Interviewer: A lysine on a helix of our target, barrier-to-autointegration factor from Mytilus, sits beside two aspartates and an arginine of an antibody Fv.

The target sequence: MATPSAKHATFASRSIKGVGVGDVPGIGDKSKERLSKEKITKAQQLLGHFLILDMDKEKFKDFLQKFGMNEKQQTDAFNAVNDWAEQHL

The starting Fv: VH: EVQLVESGGGLVQPGGSLRLSCAASGFTLSSYSMHWVRQAPGKGLEWVASIRVLFEIIYYADSVKGRFTISADTSKNTAYLQMNSLRAEDTAVYYCARSLDPFPPNDYFAYWGQGTLVTVSS VL: DIQMTQSPSSLSASVGDRVTITCRASQSIYNSLAWYQQKPGKAPKLLIYSASTLQSGVPSRFSGSRSGTDFTLTISSLQPEDFATYYCQQDYGDSITFGQGTKVEIK

How should we read mutations around this site?

Designer: Every structure and effect on binding is computed, not measured. That lysine is K66. Target residues go unprefixed, while binder residues carry VH or VL and are numbered sequentially along each chain. Each step starts from the best design so far, the reference.

Interviewer: We begin with VH I57->F / VL S32->G. The isoleucine, in CDR-H2, lies against E38 and K39, and the serine, in CDR-L1, hydrogen-bonds to Q65. What happens?

Designer: The pair is predicted to destabilize the complex severely, leaving no reliable pose. Added bulk or a looser loop could be responsible.

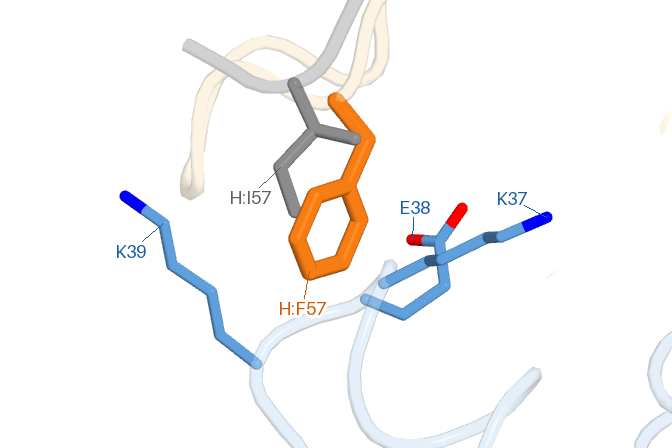
VH I57->F overlaid on the reference pose near K37, E38 and K39, with the old side chain gray, the new orange and target residues blue. Throughout, dashed lines are the polar contacts of just the one model drawn; the description keeps to bonds found in a majority of the models.

Interviewer: And VL N31->D / VL S32->G? Both original residues make backbone hydrogen bonds to Q65.

Designer: The modelled interaction gets much weaker, with no clear placement. The glycine is common to both steps, making it a suspect, though it never appears alone.

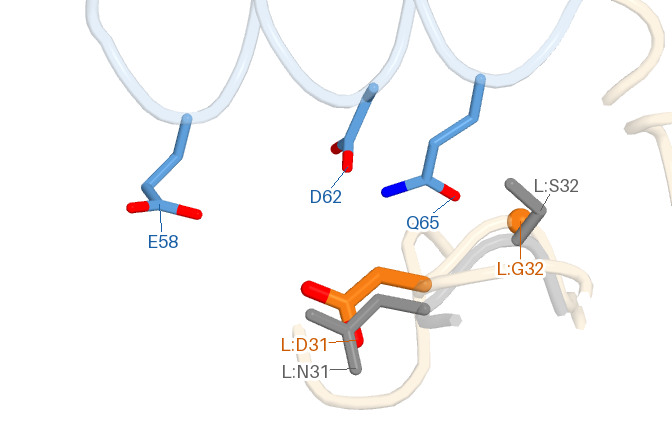
VL N31->D / VL S32->G overlaid on the reference pose near E58, D62 and Q65.

Interviewer: Take VH P105->T / VL Y30->L. The CDR-H3 proline touches E38 and F63, and the tyrosine covers Q65, N70 and E71.

Designer: This is predicted to be tolerated, without gain, so the reference stays. Threonine only grazes K66, and leucine keeps just Q65. New contacts may compensate: VH D101 pairs with K59, and VH N106 meets D62.

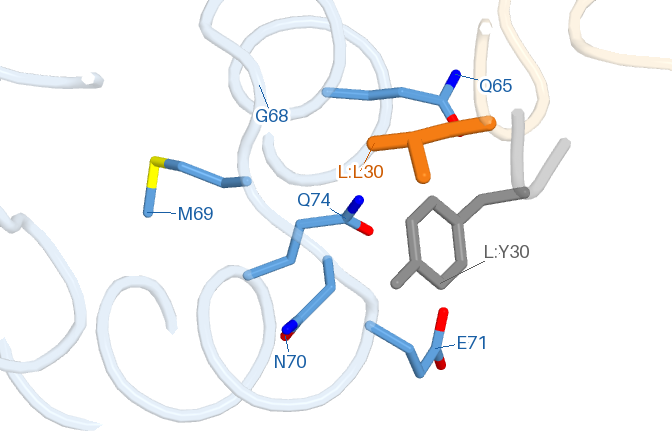
VL Y30->L beside Q65, N70 and E71.

Interviewer: What about VH Y59->E / VH D107->S? The tyrosine rests on E38 and hydrogen-bonds to it, while the aspartate forms a salt bridge with K66.

Designer: That is expected to reduce affinity sharply, and the binding geometry becomes uncertain. Plausibly the glutamate repels E38 just as K66 loses a partner.

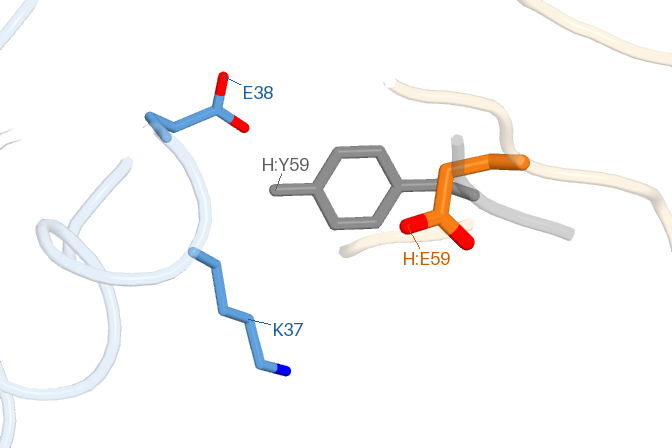
VH Y59->E beside K37 and E38.

Interviewer: In VL S50->N / VL D94->W, the CDR-L2 serine brushes D62 and the CDR-L3 aspartate pairs with K37. How does it fare?

Designer: Predicted affinity is about unchanged, and neither mutation is kept. Asparagine finds no lasting contact, while tryptophan lies against R34 and K37, perhaps making up for the salt bridge.

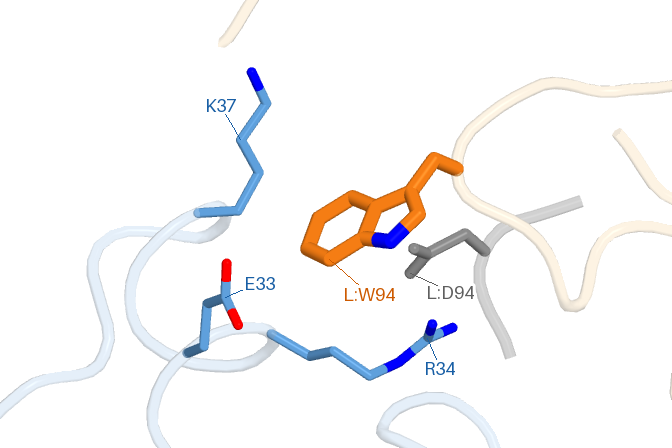
VL D94->W beside E33, R34 and K37.

Interviewer: What does VL Y30->K do, where the ring spans Q65, N70 and E71?

Designer: It is computed to be highly unfavorable, with no settled pose. Since leucine passes in an earlier pair, the position may need nonpolar bulk more than a ring as such.

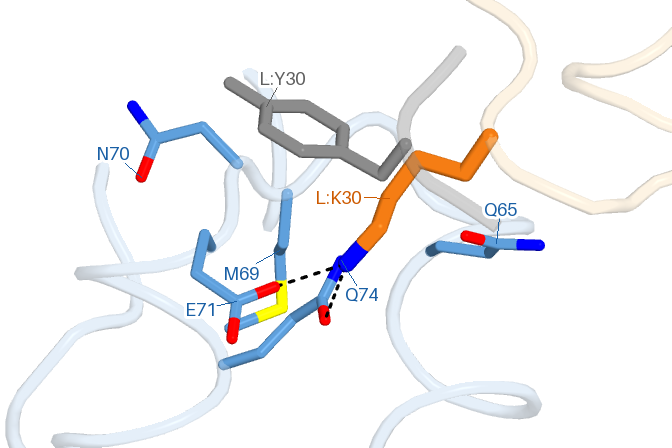
VL Y30->K beside Q65, N70 and E71.

Interviewer: And VH R52->N? This CDR-H2 arginine bridges to E38 but sits near the like charge of K66.

Designer: The mutation is predicted to be very damaging, and the Fv cannot be placed reliably. The salt bridge probably outweighs any repulsion from K66.

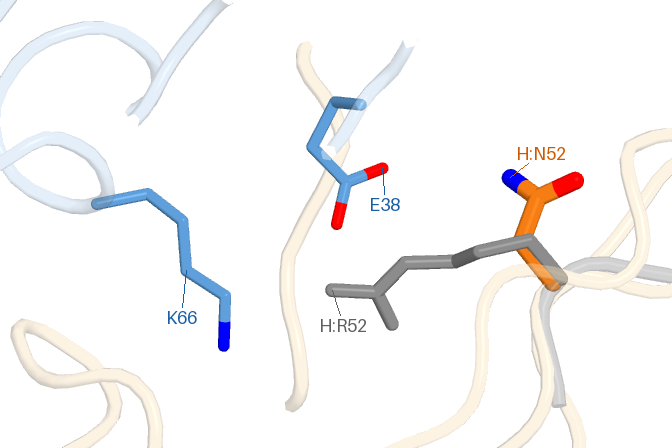
VH R52->N overlaid on the reference pose near E38 and K66.

Interviewer: Consider VH I57->G / VL Y30->F. The isoleucine contacts E38 and K39, the tyrosine Q65, N70 and E71.

Designer: Together they are expected to reduce affinity greatly, and no dependable contacts emerge. Glycine removes a whole side chain and phenylalanine only a hydroxyl, but either loss could matter.

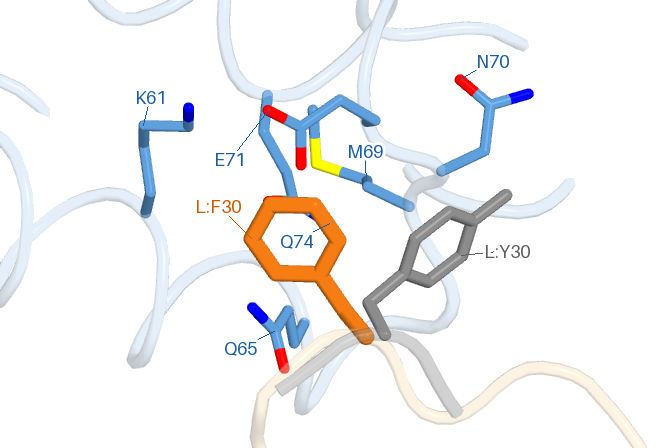
VL Y30->F overlaid on the reference pose near Q65, N70 and E71.

Interviewer: What of VH Y59->S, at the tyrosine that leans on and bonds to E38?

Designer: The modelled interaction gets far weaker and loses its defined pose. Serine retains a hydroxyl, but presumably lacks the ring's reach and packing surface.

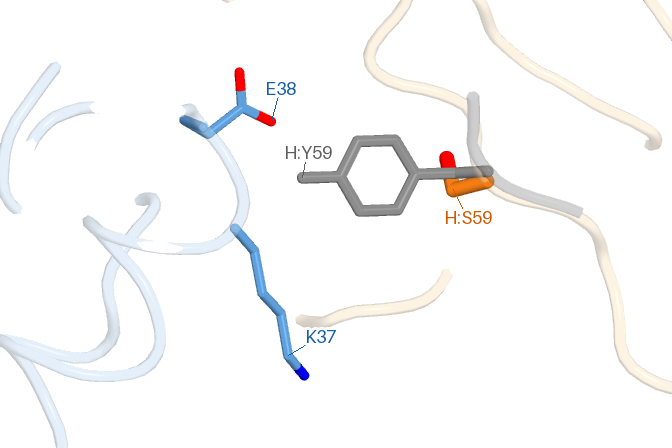
VH Y59->S overlaid on the reference pose near K37 and E38.

Interviewer: And VH Y59->S / VH P105->R? Both old residues touch E38, and the proline also meets F63.

Designer: This is computed to be unfavorable, though less so than the serine alone. Arginine might offer E38 another partner, but the pose is too uncertain to tell.

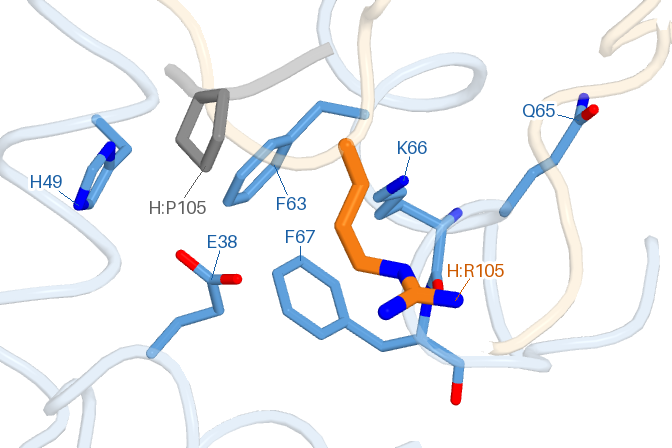
VH P105->R overlaid on the reference pose near E38, F63 and K66.

Interviewer: VH Y59->D / VL N31->I changes the tyrosine on E38 and the asparagine whose backbone bonds to Q65. What follows?

Designer: The pair is predicted to destabilize the complex strongly, with no trustworthy pose. Trading the ring for an acid beside E38 could suffice, and the isoleucine's share is unknown.

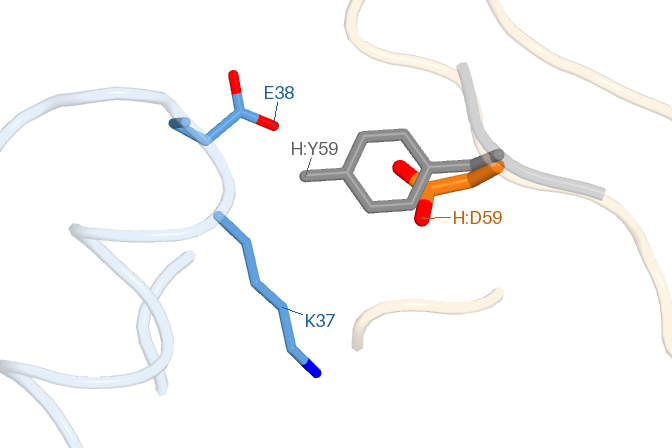
VH Y59->D overlaid on the reference pose near K37 and E38.

Interviewer: How about VH R52->D / VH I57->Y? The arginine pairs with E38, and the isoleucine sits against E38 and K39.

Designer: They are predicted to be severely damaging, leaving the contacts unresolved. Charge reversal facing E38 is a likely cause, though the larger tyrosine may contribute.

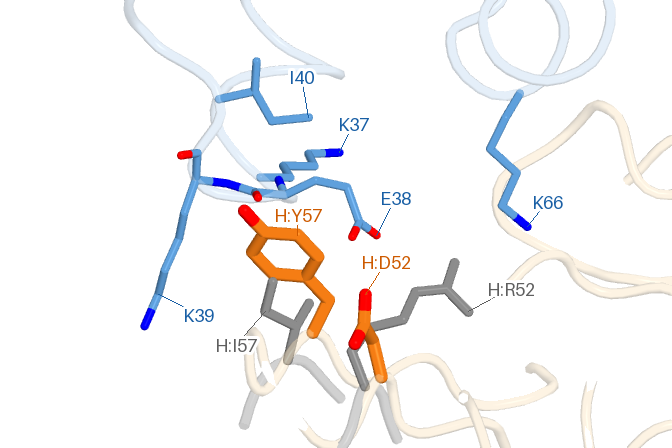
VH R52->D / VH I57->Y overlaid on the reference pose near E38, K39 and K66.

Interviewer: And VH D107->Y, at CDR-H3's salt bridge to K66?

Designer: It is expected to reduce affinity, and no firm pose results. A neutral ring probably cannot replace the charge pairing.

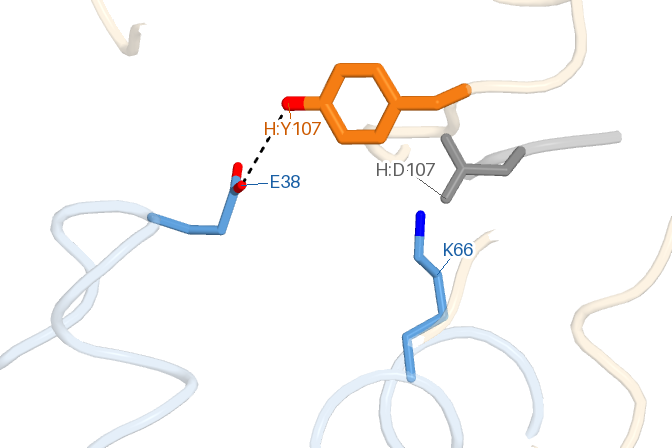
VH D107->Y beside E38 and K66.

Interviewer: VH Y59->L / VL Y30->K replaces one tyrosine on E38 and another on Q65, N70 and E71. What is the prediction?

Designer: The modelled interaction gets much weaker, with no convincing placement. The lysine alone already does that, so we learn little about leucine. The starting design remains the reference.

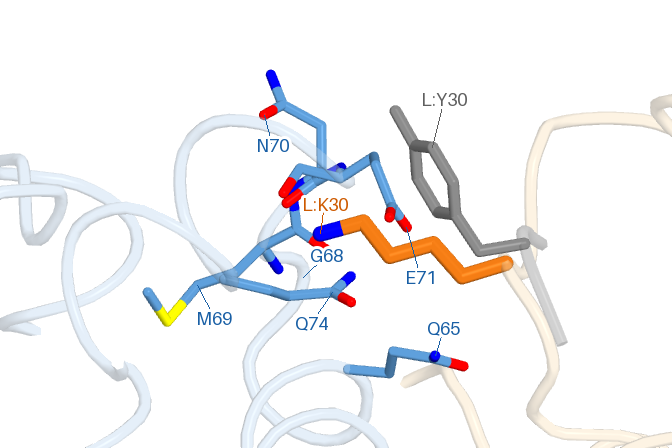
VL Y30->K overlaid on the reference pose near Q65, N70 and E71.

Interviewer: Take VL I29->V / VL N31->T. The isoleucine just reaches Q65, and the asparagine bonds to it through the backbone.

Designer: This is predicted to stabilize the complex and becomes the reference. Valine still only skims Q65, while threonine keeps the backbone bond and adds hydrogen bonds to D62 and Q65. These may explain the gain, although the mutations are not separated. Elsewhere VL Y92 bonds to the M69 backbone, and K37 trades its salt bridge with VL D94 for packing against VH I57 and VH Y59.

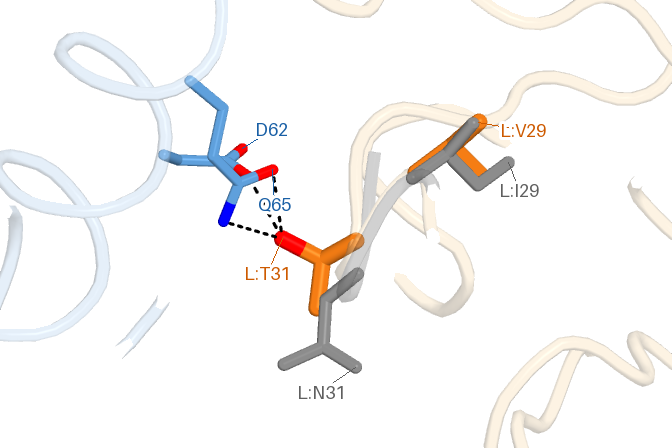
VL I29->V / VL N31->T beside D62 and Q65.

Interviewer: What about VH I57->V / VH I58->T? The first isoleucine now touches K37, E38 and K39, and the second makes a backbone hydrogen bond to K37.

Designer: The pair is expected to enhance affinity, and both carry forward. Valine touches only K37, and threonine retains the backbone bond, so local contacts do not explain it. New hydrogen bonds to D62 from VH N106 and VH Y108 may help.

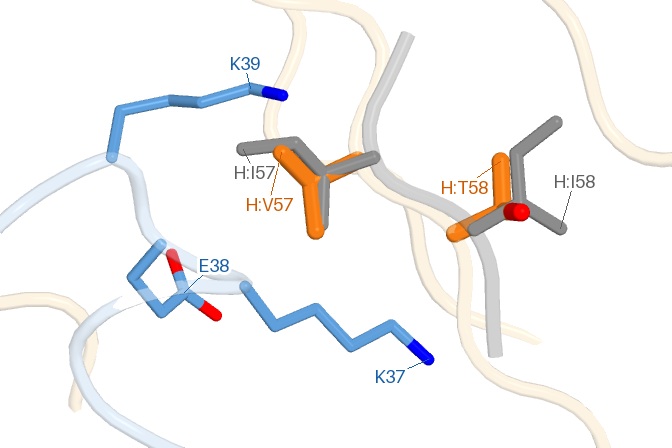
VH I57->V / VH I58->T beside K37, E38 and K39.

Interviewer: And VL D91->R? This CDR-L3 aspartate lies against K66 and forms a salt bridge with it.

Designer: The reversal is computed to be favorable and joins the reference. Arginine forms a salt bridge with D62, hydrogen-bonds to that residue's backbone and rests along D62 and K66, with its own backbone bonding to K66. VH P104 gains packing with H49 and I52, and VH D107 with K66, while VH N106 loses its bonds to D62. Engaging D62 probably pays because VH D107 still balances K66.

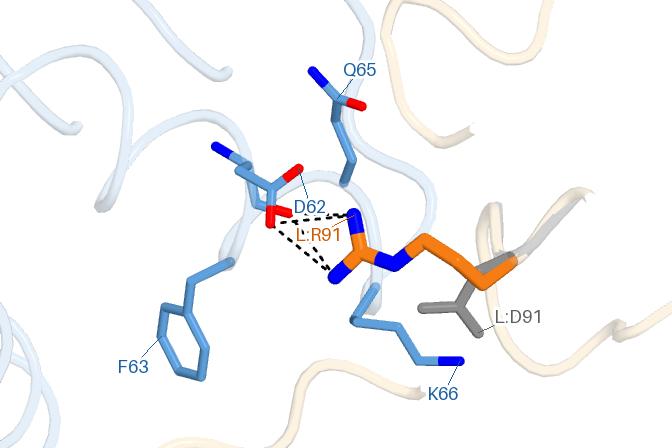
VL D91->R beside D62, F63, Q65 and K66.

Interviewer: Which design is best overall?

Designer: The one carrying VH I57->V / VH I58->T / VL I29->V / VL N31->T / VL D91->R, whose modelled interaction is far stronger than at the start, with a confidently predicted interface.

Its sequence: VH: EVQLVESGGGLVQPGGSLRLSCAASGFTLSSYSMHWVRQAPGKGLEWVASIRVLFEVTYYADSVKGRFTISADTSKNTAYLQMNSLRAEDTAVYYCARSLDPFPPNDYFAYWGQGTLVTVSS VL: DIQMTQSPSSLSASVGDRVTITCRASQSVYTSLAWYQQKPGKAPKLLIYSASTLQSGVPSRFSGSRSGTDFTLTISSLQPEDFATYYCQQRYGDSITFGQGTKVEIK

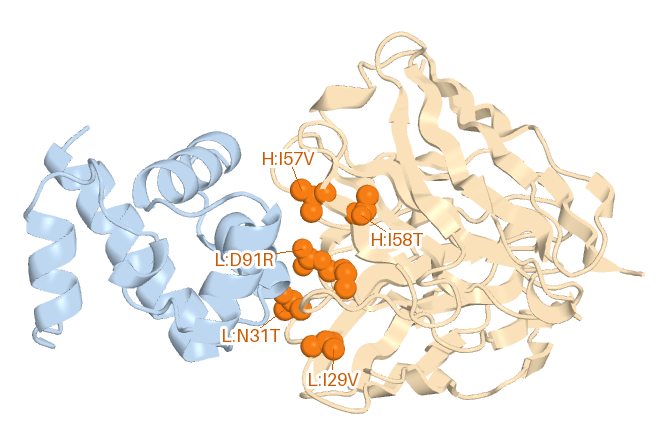
The whole final complex, with the target pale blue, the binder pale orange and side chains that differ from the start as orange spheres.

Interviewer: So what does this target want from a binder?

Designer: The predictions favor matched charges: arginine at VH 52 for E38, aspartate at VH 107 for K66 and arginine at VL 91 for D62. They also favor tyrosine at VH 59 against K37 and E38, and tyrosine or perhaps leucine at VL 30. In the best model, small hydroxyl residues at VL 31 and VL 32 hold Q65, VH V57 meets K37, and VH P104 covers H49, I52, L53 and F63.

They argue against lysine at VL 30, shrinking VH Y59, and removing the charge of VH R52 or VH D107. Glycine at VL 32 and glycine or aromatics at VH 57 also look risky, though only paired mutations support that.